# Reviewing minibinder mutations against a HAD-IIIA family hydrolase

The target is a HAD-IIIA family hydrolase from Caldifermentibacillus hisashii.

Target sequence: MSKTNIKKNQQQIEPFPCILEILDFLQTKNIQTIIITNGPSTSQRNKINNLRLNKYFSLEQIIVSEEENIAKPDIGIFRLAESRFKLDRTKTWFIGDSYVNDIVGAANAGWNTIWFNRNYKIKNEKTNLLKTKTVFSSLELKDYLFDMFKNQ

Starting binder sequence: PPRVAGPDEHVVILSLDKALARELSRAYGLSEAAFRRAYADDLEDEIRWARKRARGSPLFRELLAAYQRELREVRA

Backbone model:
Amino acid sequence: MSKTNIKKNQQQIEPFPCILEILDFLQTKNIQTIIITNGPSTSQRNKINNLRLNKYFSLEQIIVSEEENIAKPDIGIFRLAESRFKLDRTKTWFIGDSYVNDIVGAANAGWNTIWFNRNYKIKNEKTNLLKTKTVFSSLELKDYLFDMFKNQ
Amino acid sequence: PPRVAGPDEHVVILSLDKALARELSRAYGLSEAAFRRAYADDLEDEIRWARKRARGSPLFRELLAAYQRELREVRA
Repeated sequence: MSKTNIKKNQQQIEPFPCILEILDFLQTKNIQTIIITNGPSTSQRNKINNLRLNKYFSLEQIIVSEEENIAKPDIGIFRLAESRFKLDRTKTWFIGDSYVNDIVGAANAGWNTIWFNRNYKIKNEKTNLLKTKTVFSSLELKDYLFDMFKNQ
Repeated sequence: PPRVAGPDEHVVILSLDKALARELSRAYGLSEAAFRRAYADDLEDEIRWARKRARGSPLFRELLAAYQRELREVRA
């Protein structure tokens, strides 16, 4: 039921989805942002450039699994990030769409997690097995993060 | 502008997964057809990368299988 209008609402005139608003907001609040991505170095670095993410992420803020020879969901890549950026686990939020690679991986590392679940075919099956926040659209993600950090 | 967290600040970490990459492509007005072609090409590169490593690692075998399923879905 809750998914019947999701595609329709996304097909309305939405020239600039909430992801860019989120990144601008986090930058305005001086909240550090990092990318952790699986894949080959060249492919992932090209994707980041093509998405024009250099405005939001310096080269050092991007961890690519091939470059480190460690990949999500292996706890080692999360521990690497903790060491490199001196992260506090209780204040670290990981956002991803792969339940196993992102949510299980980051939750096992002790991080807070938000599951960006764009696959509307997933019902309420096991989505609450871990303590994770689930959002189904970039608008829901924006609302959650804006509420969380608006007084920071 | 680079950001470095203070000792008491929250940090937000993004996986640049297919769904988030797609939302960002839409935000920049990139053609859906161009995105789909580039995405499939990326998946083929990731499959080659993961296949080279799958023999010695259960992790990369799982990644390989996941990438292959995703490529089939993108091409359907």

All structures and outcomes here are computed predictions, plausible but untested by experiment.

## Alanine 5 to arginine, leucine 14 to phenylalanine

In the starting binder, loop residue Ala5 touches the target's Gln32 and hydrogen-bonds to it through the backbone. Leu14, on the binder's strand, pairs its backbone with target Ile34 and Ile36 and rests against Ile95.

The candidate ranks about level with the start, which remains the incumbent. Arg5 finds no lasting partner, while Phe14 keeps the old contacts and adds target Leu23, Leu26 and Phe57. This hydrophobic pocket seems to have room for a ring, though a gain there could be masked by a loss at position 5.

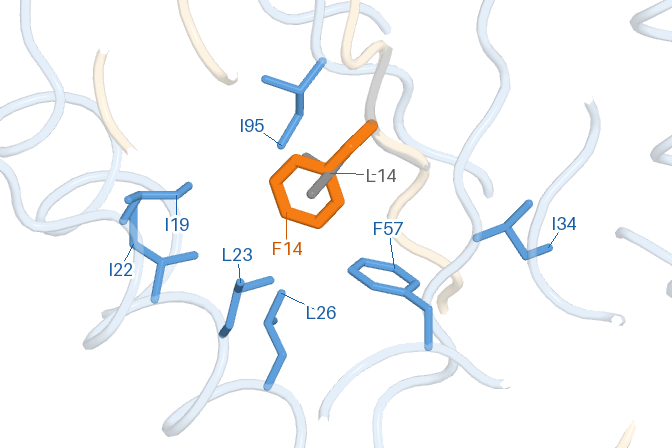
Leucine 14 (gray, old) to phenylalanine (orange, new), with target residues including Leu23, Leu26, Phe57 and Ile95 in blue. Throughout, dashed lines are the polar contacts of just the one model drawn; a bond that most other predictions lack is treated as absent in the text.

## Leucine 16 to isoleucine

The binder's Leu16, in the loop after the strand, lies against target Lys47, Ile48 and Leu53.

With isoleucine, the design is a better predicted binder and becomes the incumbent. Ile16 touches target Ile35 and Leu53, and its backbone hydrogen-bonds to Lys47. Elsewhere, binder Lys18 gains a salt bridge to target Asp97. Branching closer to the backbone may reseat the loop, so the benefit could be partly indirect.

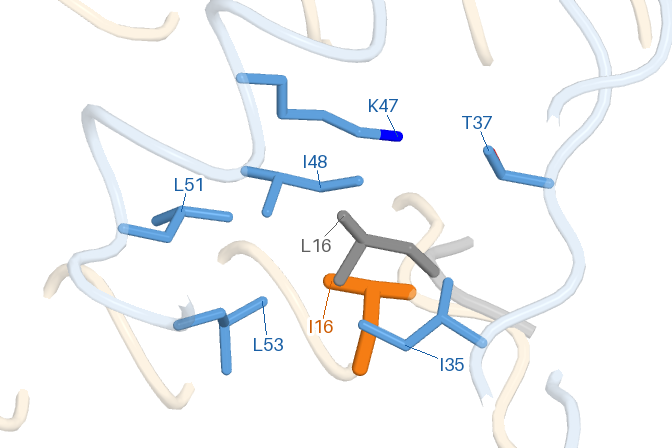
Leucine 16 to isoleucine, among target Ile35, Lys47, Ile48 and Leu53.

## Glutamate 23 to serine, glutamate 70 to aspartate

Glu23, in the binder's first helix, leans on target Ile19 and Phe116, forms a salt bridge with Arg118 and hydrogen-bonds to Ser138. Glu70, in its third helix, only grazes target Asn119.

The predicted effect is negative, and neither mutation is kept. The binder cannot be placed reliably, leaving its new contacts unknown. Losing the well-connected Glu23 is the likelier cause, although the pair does not isolate it.

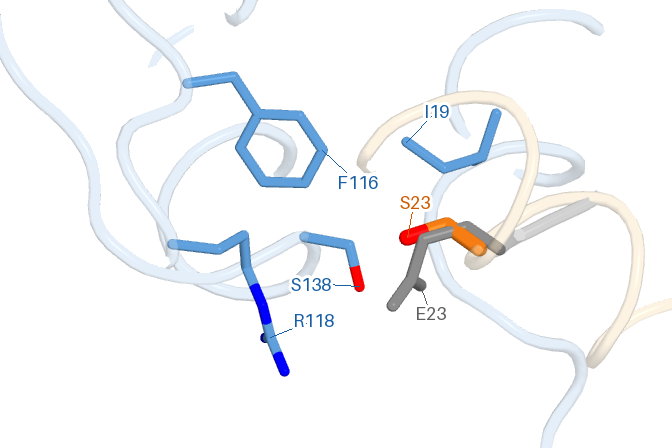
Glutamate 23 to serine, with target Ile19, Phe116, Arg118 and Ser138.

## Glutamate 23 to asparagine, phenylalanine 35 to lysine

This candidate replaces binder Glu23, the partner of target Arg118, together with Phe35, a second-helix residue that touches target Leu51.

It ranks far lower than the incumbent and is dropped. Again no dependable bound arrangement emerges. Asparagine cannot form a salt bridge, and lysine puts a charge where a ring met a hydrophobic side chain, so both may contribute.

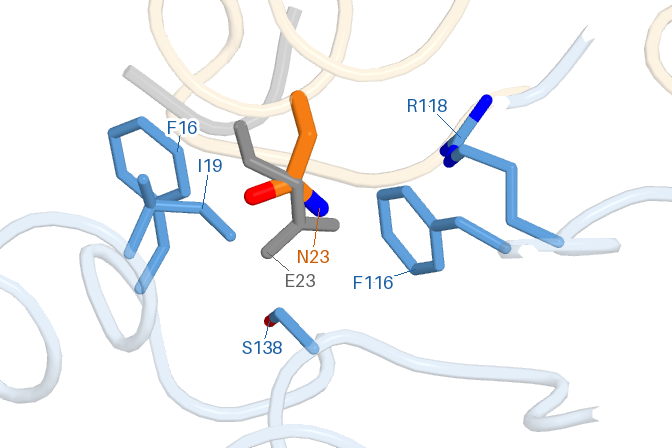
Glutamate 23 to asparagine, with target Phe16, Ile19, Phe116, Arg118 and Ser138.

## Isoleucine 16 to leucine, aspartate 17 to serine

Binder Ile16, which contacts target Ile35, Lys47 and Leu53, reverts to leucine. Its neighbor Asp17 makes a salt bridge with target Lys72 but also sits near the target's acidic Asp97 and Asp102.

The result is a far better predicted binder and takes over as incumbent. The binder shifts on the target, with Leu16 meeting target Thr37, Lys47 and Ile48, and Ser17 lying against target Asp97. Because this candidate differs from the start only at position 17, serine accounts for its advantage over the start. Relief of repulsion between carboxylates probably outweighs the lost salt bridge. Isoleucine alongside Ser17 is untested.

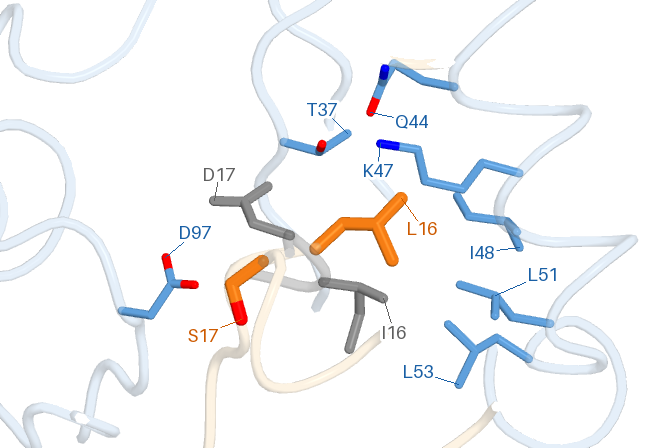
Isoleucine 16 to leucine and aspartate 17 to serine, near target Thr37, Lys47, Ile48 and Asp97.

## Valine 12 to histidine, leucine 59 to isoleucine

On the binder's strand, Val12 touches target Leu26 and Phe149 and pairs its backbone with Gln32 and Ile34. Binder Leu59, in the third helix, covers target Pro73 and Asp74.

The pair ranks lower, so the incumbent stands. His12 keeps valine's contacts and also reaches target Trp93 and Leu145, while Ile59 loses target Pro73. A polar ring in hydrophobic surroundings could be costly, as could the lost proline contact.

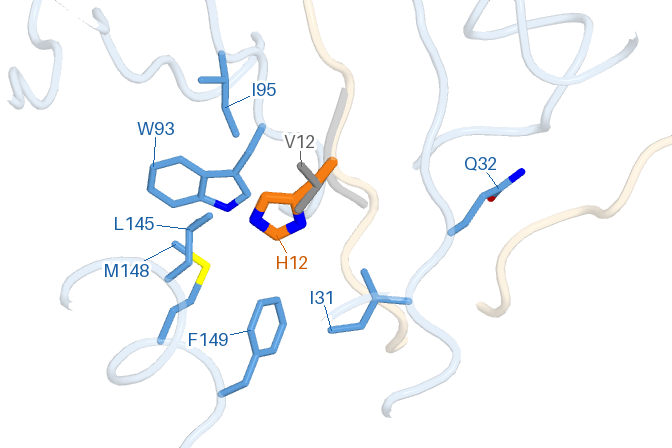
Valine 12 to histidine, near target Gln32, Trp93, Leu145 and Phe149.

## Leucine 24 to phenylalanine

Leu24, in the binder's first helix, nestles among target Ile19, Leu51 and Leu53.

The predicted effect is strongly negative, and leucine stays. Phe24 retains those partners and adds target Leu20 and Leu23, but binder His10 loses target Trp93 and binder Leu14 loses target Phe57. The ring may be too bulky, disturbing the strand's fit even as it touches more of the target itself.

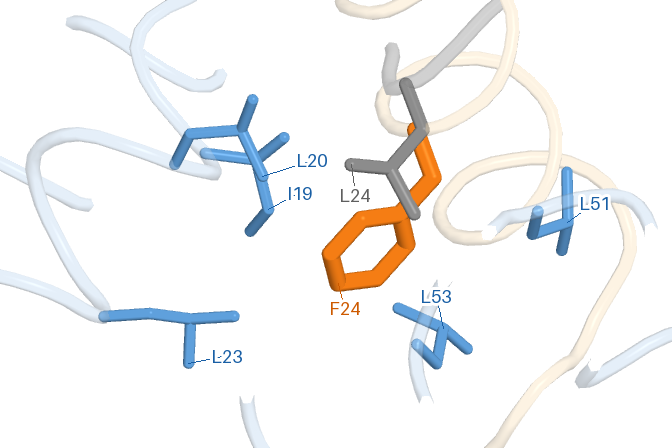
Leucine 24 to phenylalanine, among target Ile19, Leu20, Leu23, Leu51 and Leu53.

## Aspartate 8 to valine, valine 11 to serine

The binder's loop residue Asp8 brushes target Lys91 and Gln152. Its strand residue Val11 touches target Gln32 and Leu87 and shares backbone hydrogen bonds with Lys91 and Trp93.

The ranking hardly moves, and the incumbent is retained. Val8 lightly meets target Asn30 and Ile31. Ser11 preserves the backbone pairing, hydrogen-bonds to target Gln32 and touches Thr92, which may make up for the lost hydrophobic contact.

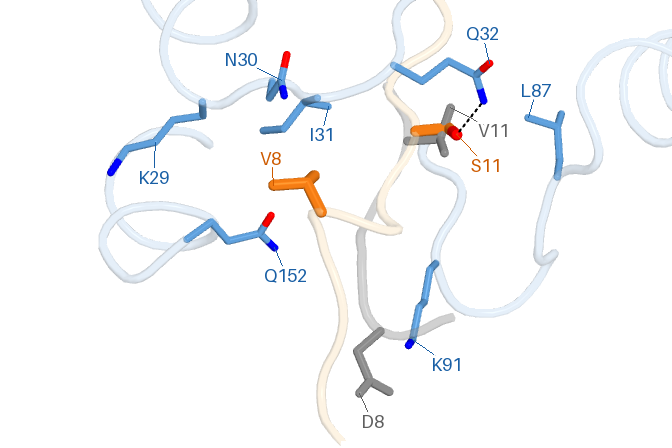
Valine 11 to serine and aspartate 8 to valine, with target Asn30, Ile31, Gln32, Leu87 and Lys91.

## Glutamate 9 to lysine

Glu9, in the loop before the binder's strand, rests on the target's terminal Gln152.

Reversing its charge has a neutral predicted effect, and the mutation is not adopted. Lys9 only skims target Lys91, suggesting that this peripheral side chain contributes little with either charge.

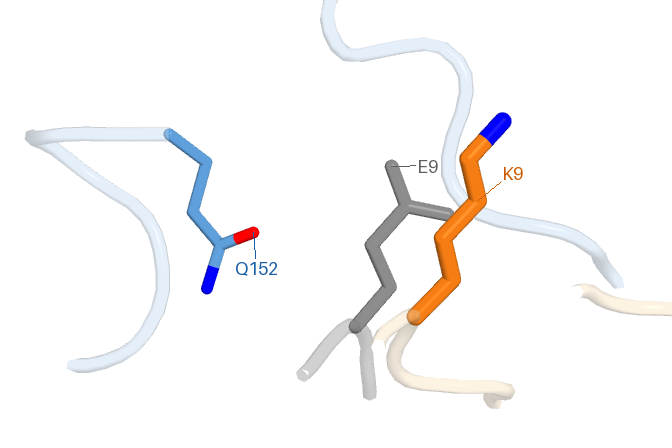
Glutamate 9 to lysine, with target Gln152.

## Alanine 5 to valine, isoleucine 13 to lysine

Binder Ala5 contacts target Gln32. Ile13, midway along the binder's strand, sits among target Ile34, Ile36, Thr92, Phe94 and Trp111, with its backbone bonded to Trp93 and Ile95.

This candidate is a far poorer predicted binder and is discarded. Its placement on the target is too uncertain to assign contacts. Burying lysine's charge in a hydrophobic cluster is the most plausible cause, though Val5 may share the blame.

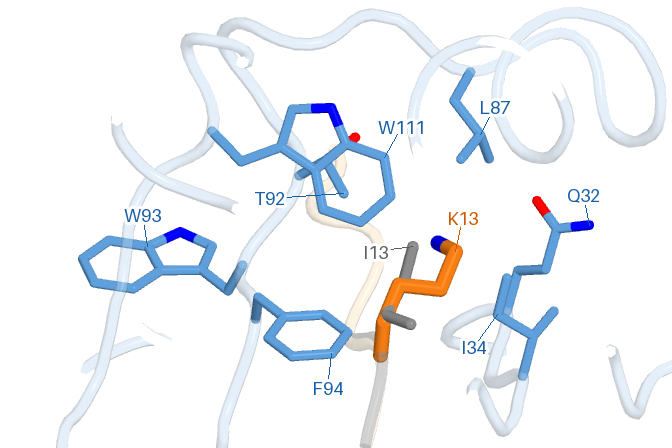
Isoleucine 13 to lysine, with target Ile34, Thr92, Phe94 and Trp111.

## Glutamate 46 to lysine

In the binder's second helix, Glu46 hydrogen-bonds to target Gln44 and forms a salt bridge with target Lys47.

The lysine candidate ranks higher and becomes the incumbent. Local contacts do not explain this, since Lys46 sits near the like charge of target Lys47. The benefit may come from adjustments elsewhere: binder Asp42 takes up the hydrogen bond to target Gln44, the backbone of binder Leu16 bonds to target Lys47, and binder Arg22 meets target Arg118.

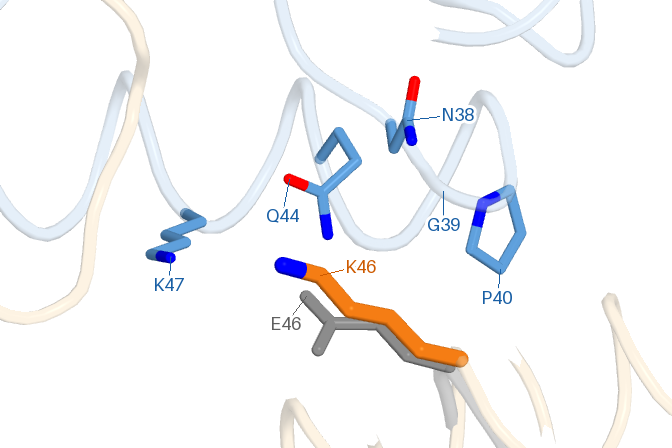
Glutamate 46 to lysine, beside target Pro40, Gln44 and Lys47.

## Histidine 10 to phenylalanine

Just ahead of the binder's strand, His10 lies against target Lys91, Trp93 and Phe149, hydrogen-bonding to the tryptophan.

Phenylalanine makes neither a better nor a poorer predicted binder, so histidine remains. Phe10 keeps target Lys91 and Phe149 and trades Trp93 for Gln152. The hydrogen bond appears dispensable when another ring fills the position.

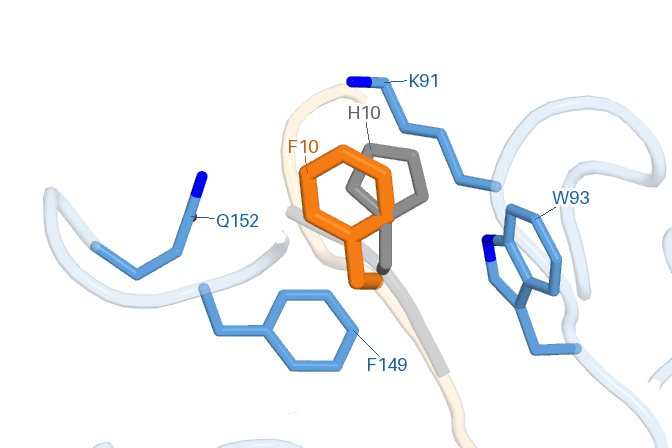
Histidine 10 to phenylalanine, with target Lys91, Trp93, Phe149 and Gln152.

## Leucine 14 to glutamine, leucine 63 to valine

Binder Leu14 touches target Ile95 while its backbone pairs with Ile34 and Ile36. Leu63, in the binder's third helix, has only glancing contact with target Asn38, Ala71, Lys72 and Asn101.

Together the mutations have a negative predicted effect and are set aside. Gln14 holds the backbone pairing but loses target Ile95, and binder Ser15 loses its hydrogen bond to target Lys72. Val63 remains marginal. Since phenylalanine appears tolerated at position 14, glutamine's polarity is a likely problem, though neither is tested alone.

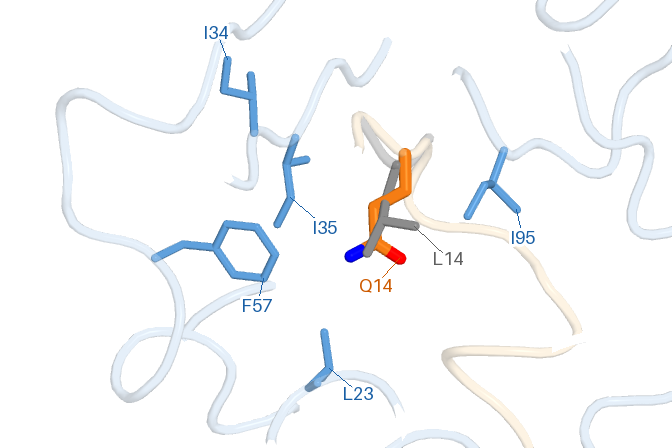
Leucine 14 to glutamine, among target Leu23, Ile34, Phe57 and Ile95.

## Arginine 53 to lysine

From the binder's second helix, Arg53 forms a salt bridge with target Glu66.

The candidate ranks alongside the incumbent and does not replace it. Lys53 gives up the bridge and just reaches target Asn69. The ion pair seems to add little, perhaps because water competes for both charges.

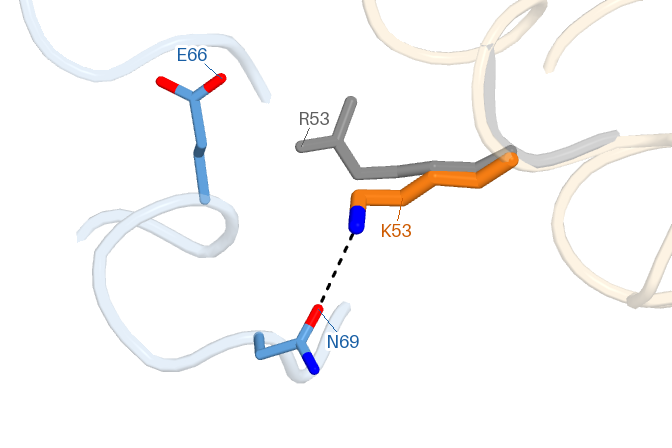
Arginine 53 to lysine, with target Glu66 and Asn69.

## Aspartate 8 to asparagine

In the incumbent, binder Asp8 has no persistent contact with the target.

The predicted effect is negligible, and aspartate is kept. Asn8 makes faint contact with target Lys91. As with valine earlier, the position probably lies too far out to matter much.

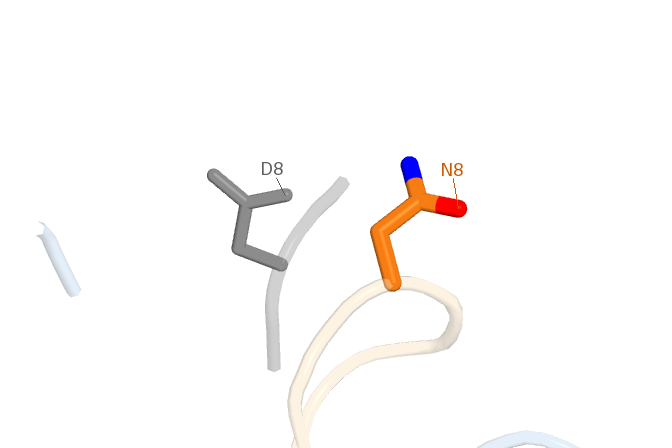
Aspartate 8 to asparagine, with the old binder overlaid on the new pose and no target residue near enough to draw.

## Alanine 21 to glycine, glutamate 23 to lysine

In the binder's first helix, Ala21 grazes target Lys47 and Leu51. Binder Glu23 engages target Ile19, Phe116, Arg118 and Ser138, although it lies near the acidic Glu14.

The double mutant is a poorer predicted binder, and the incumbent holds. Gly21 still brushes target Leu51. Lys23 gains a salt bridge to target Glu14 but loses Phe116 and Ser138 and faces the positive Arg118. Glycine may also loosen the helix. Every candidate lacking Glu23 ranks lower, which points to its importance, although each carries a second mutation.

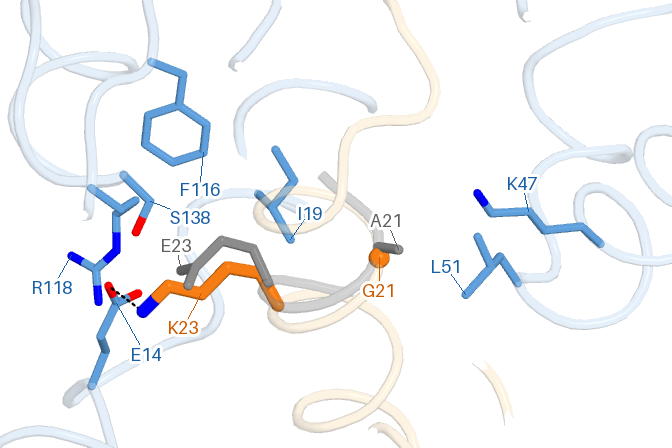
Glutamate 23 to lysine and alanine 21 to glycine, with target Glu14, Leu51, Phe116, Arg118 and Ser138.

## Aspartate 17 to serine with glutamate 46 to lysine

The best design overall carries these two mutations. It ranks far higher than the start, and its interface is predicted with confidence.

Final binder sequence: PPRVAGPDEHVVILSLSKALARELSRAYGLSEAAFRRAYADDLEDKIRWARKRARGSPLFRELLAAYQRELREVRA

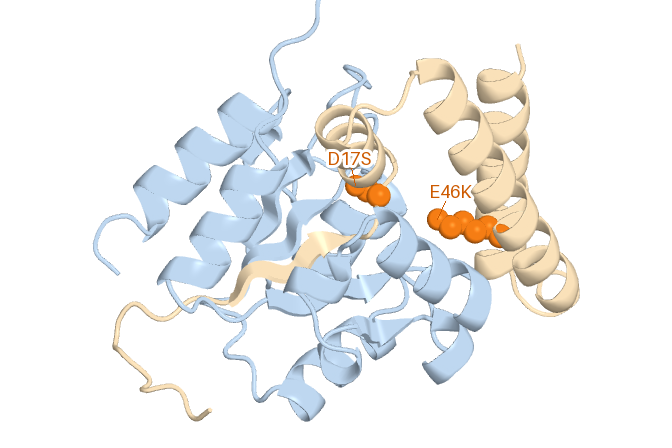
The whole final complex, with the target pale blue, the binder pale orange, and the changed side chains, binder Ser17 and Lys46, as orange spheres.

## What the predictions favor for this target

The predictions favor a binder strand, residues 11 to 15, whose backbone pairs with target Gln32, Ile34 and Ile36 on one side and Lys91, Trp93 and Ile95 on the other. Binder positions 12, 13 and 14 appear to need hydrophobic side chains, though that evidence comes from paired mutations. Position 11 seems to accept serine.

After the strand, the favored binder has an aliphatic residue at 16 and a small, neutral serine at 17, beside the target's acidic Asp97. In the first helix, the predictions prefer glutamate at 23, facing target Arg118 and Ser138, and leucine at 24, against target Ile19, Leu51 and Leu53. Lysine outranks glutamate at binder position 46 for unclear reasons, while the substitutions tried at 8, 9, 10 and 53 make little difference.

The binder features to avoid are an acid at 17, a bulky ring at 24 and, less certainly, the loss of Glu23 or polar and charged side chains at 12 to 14.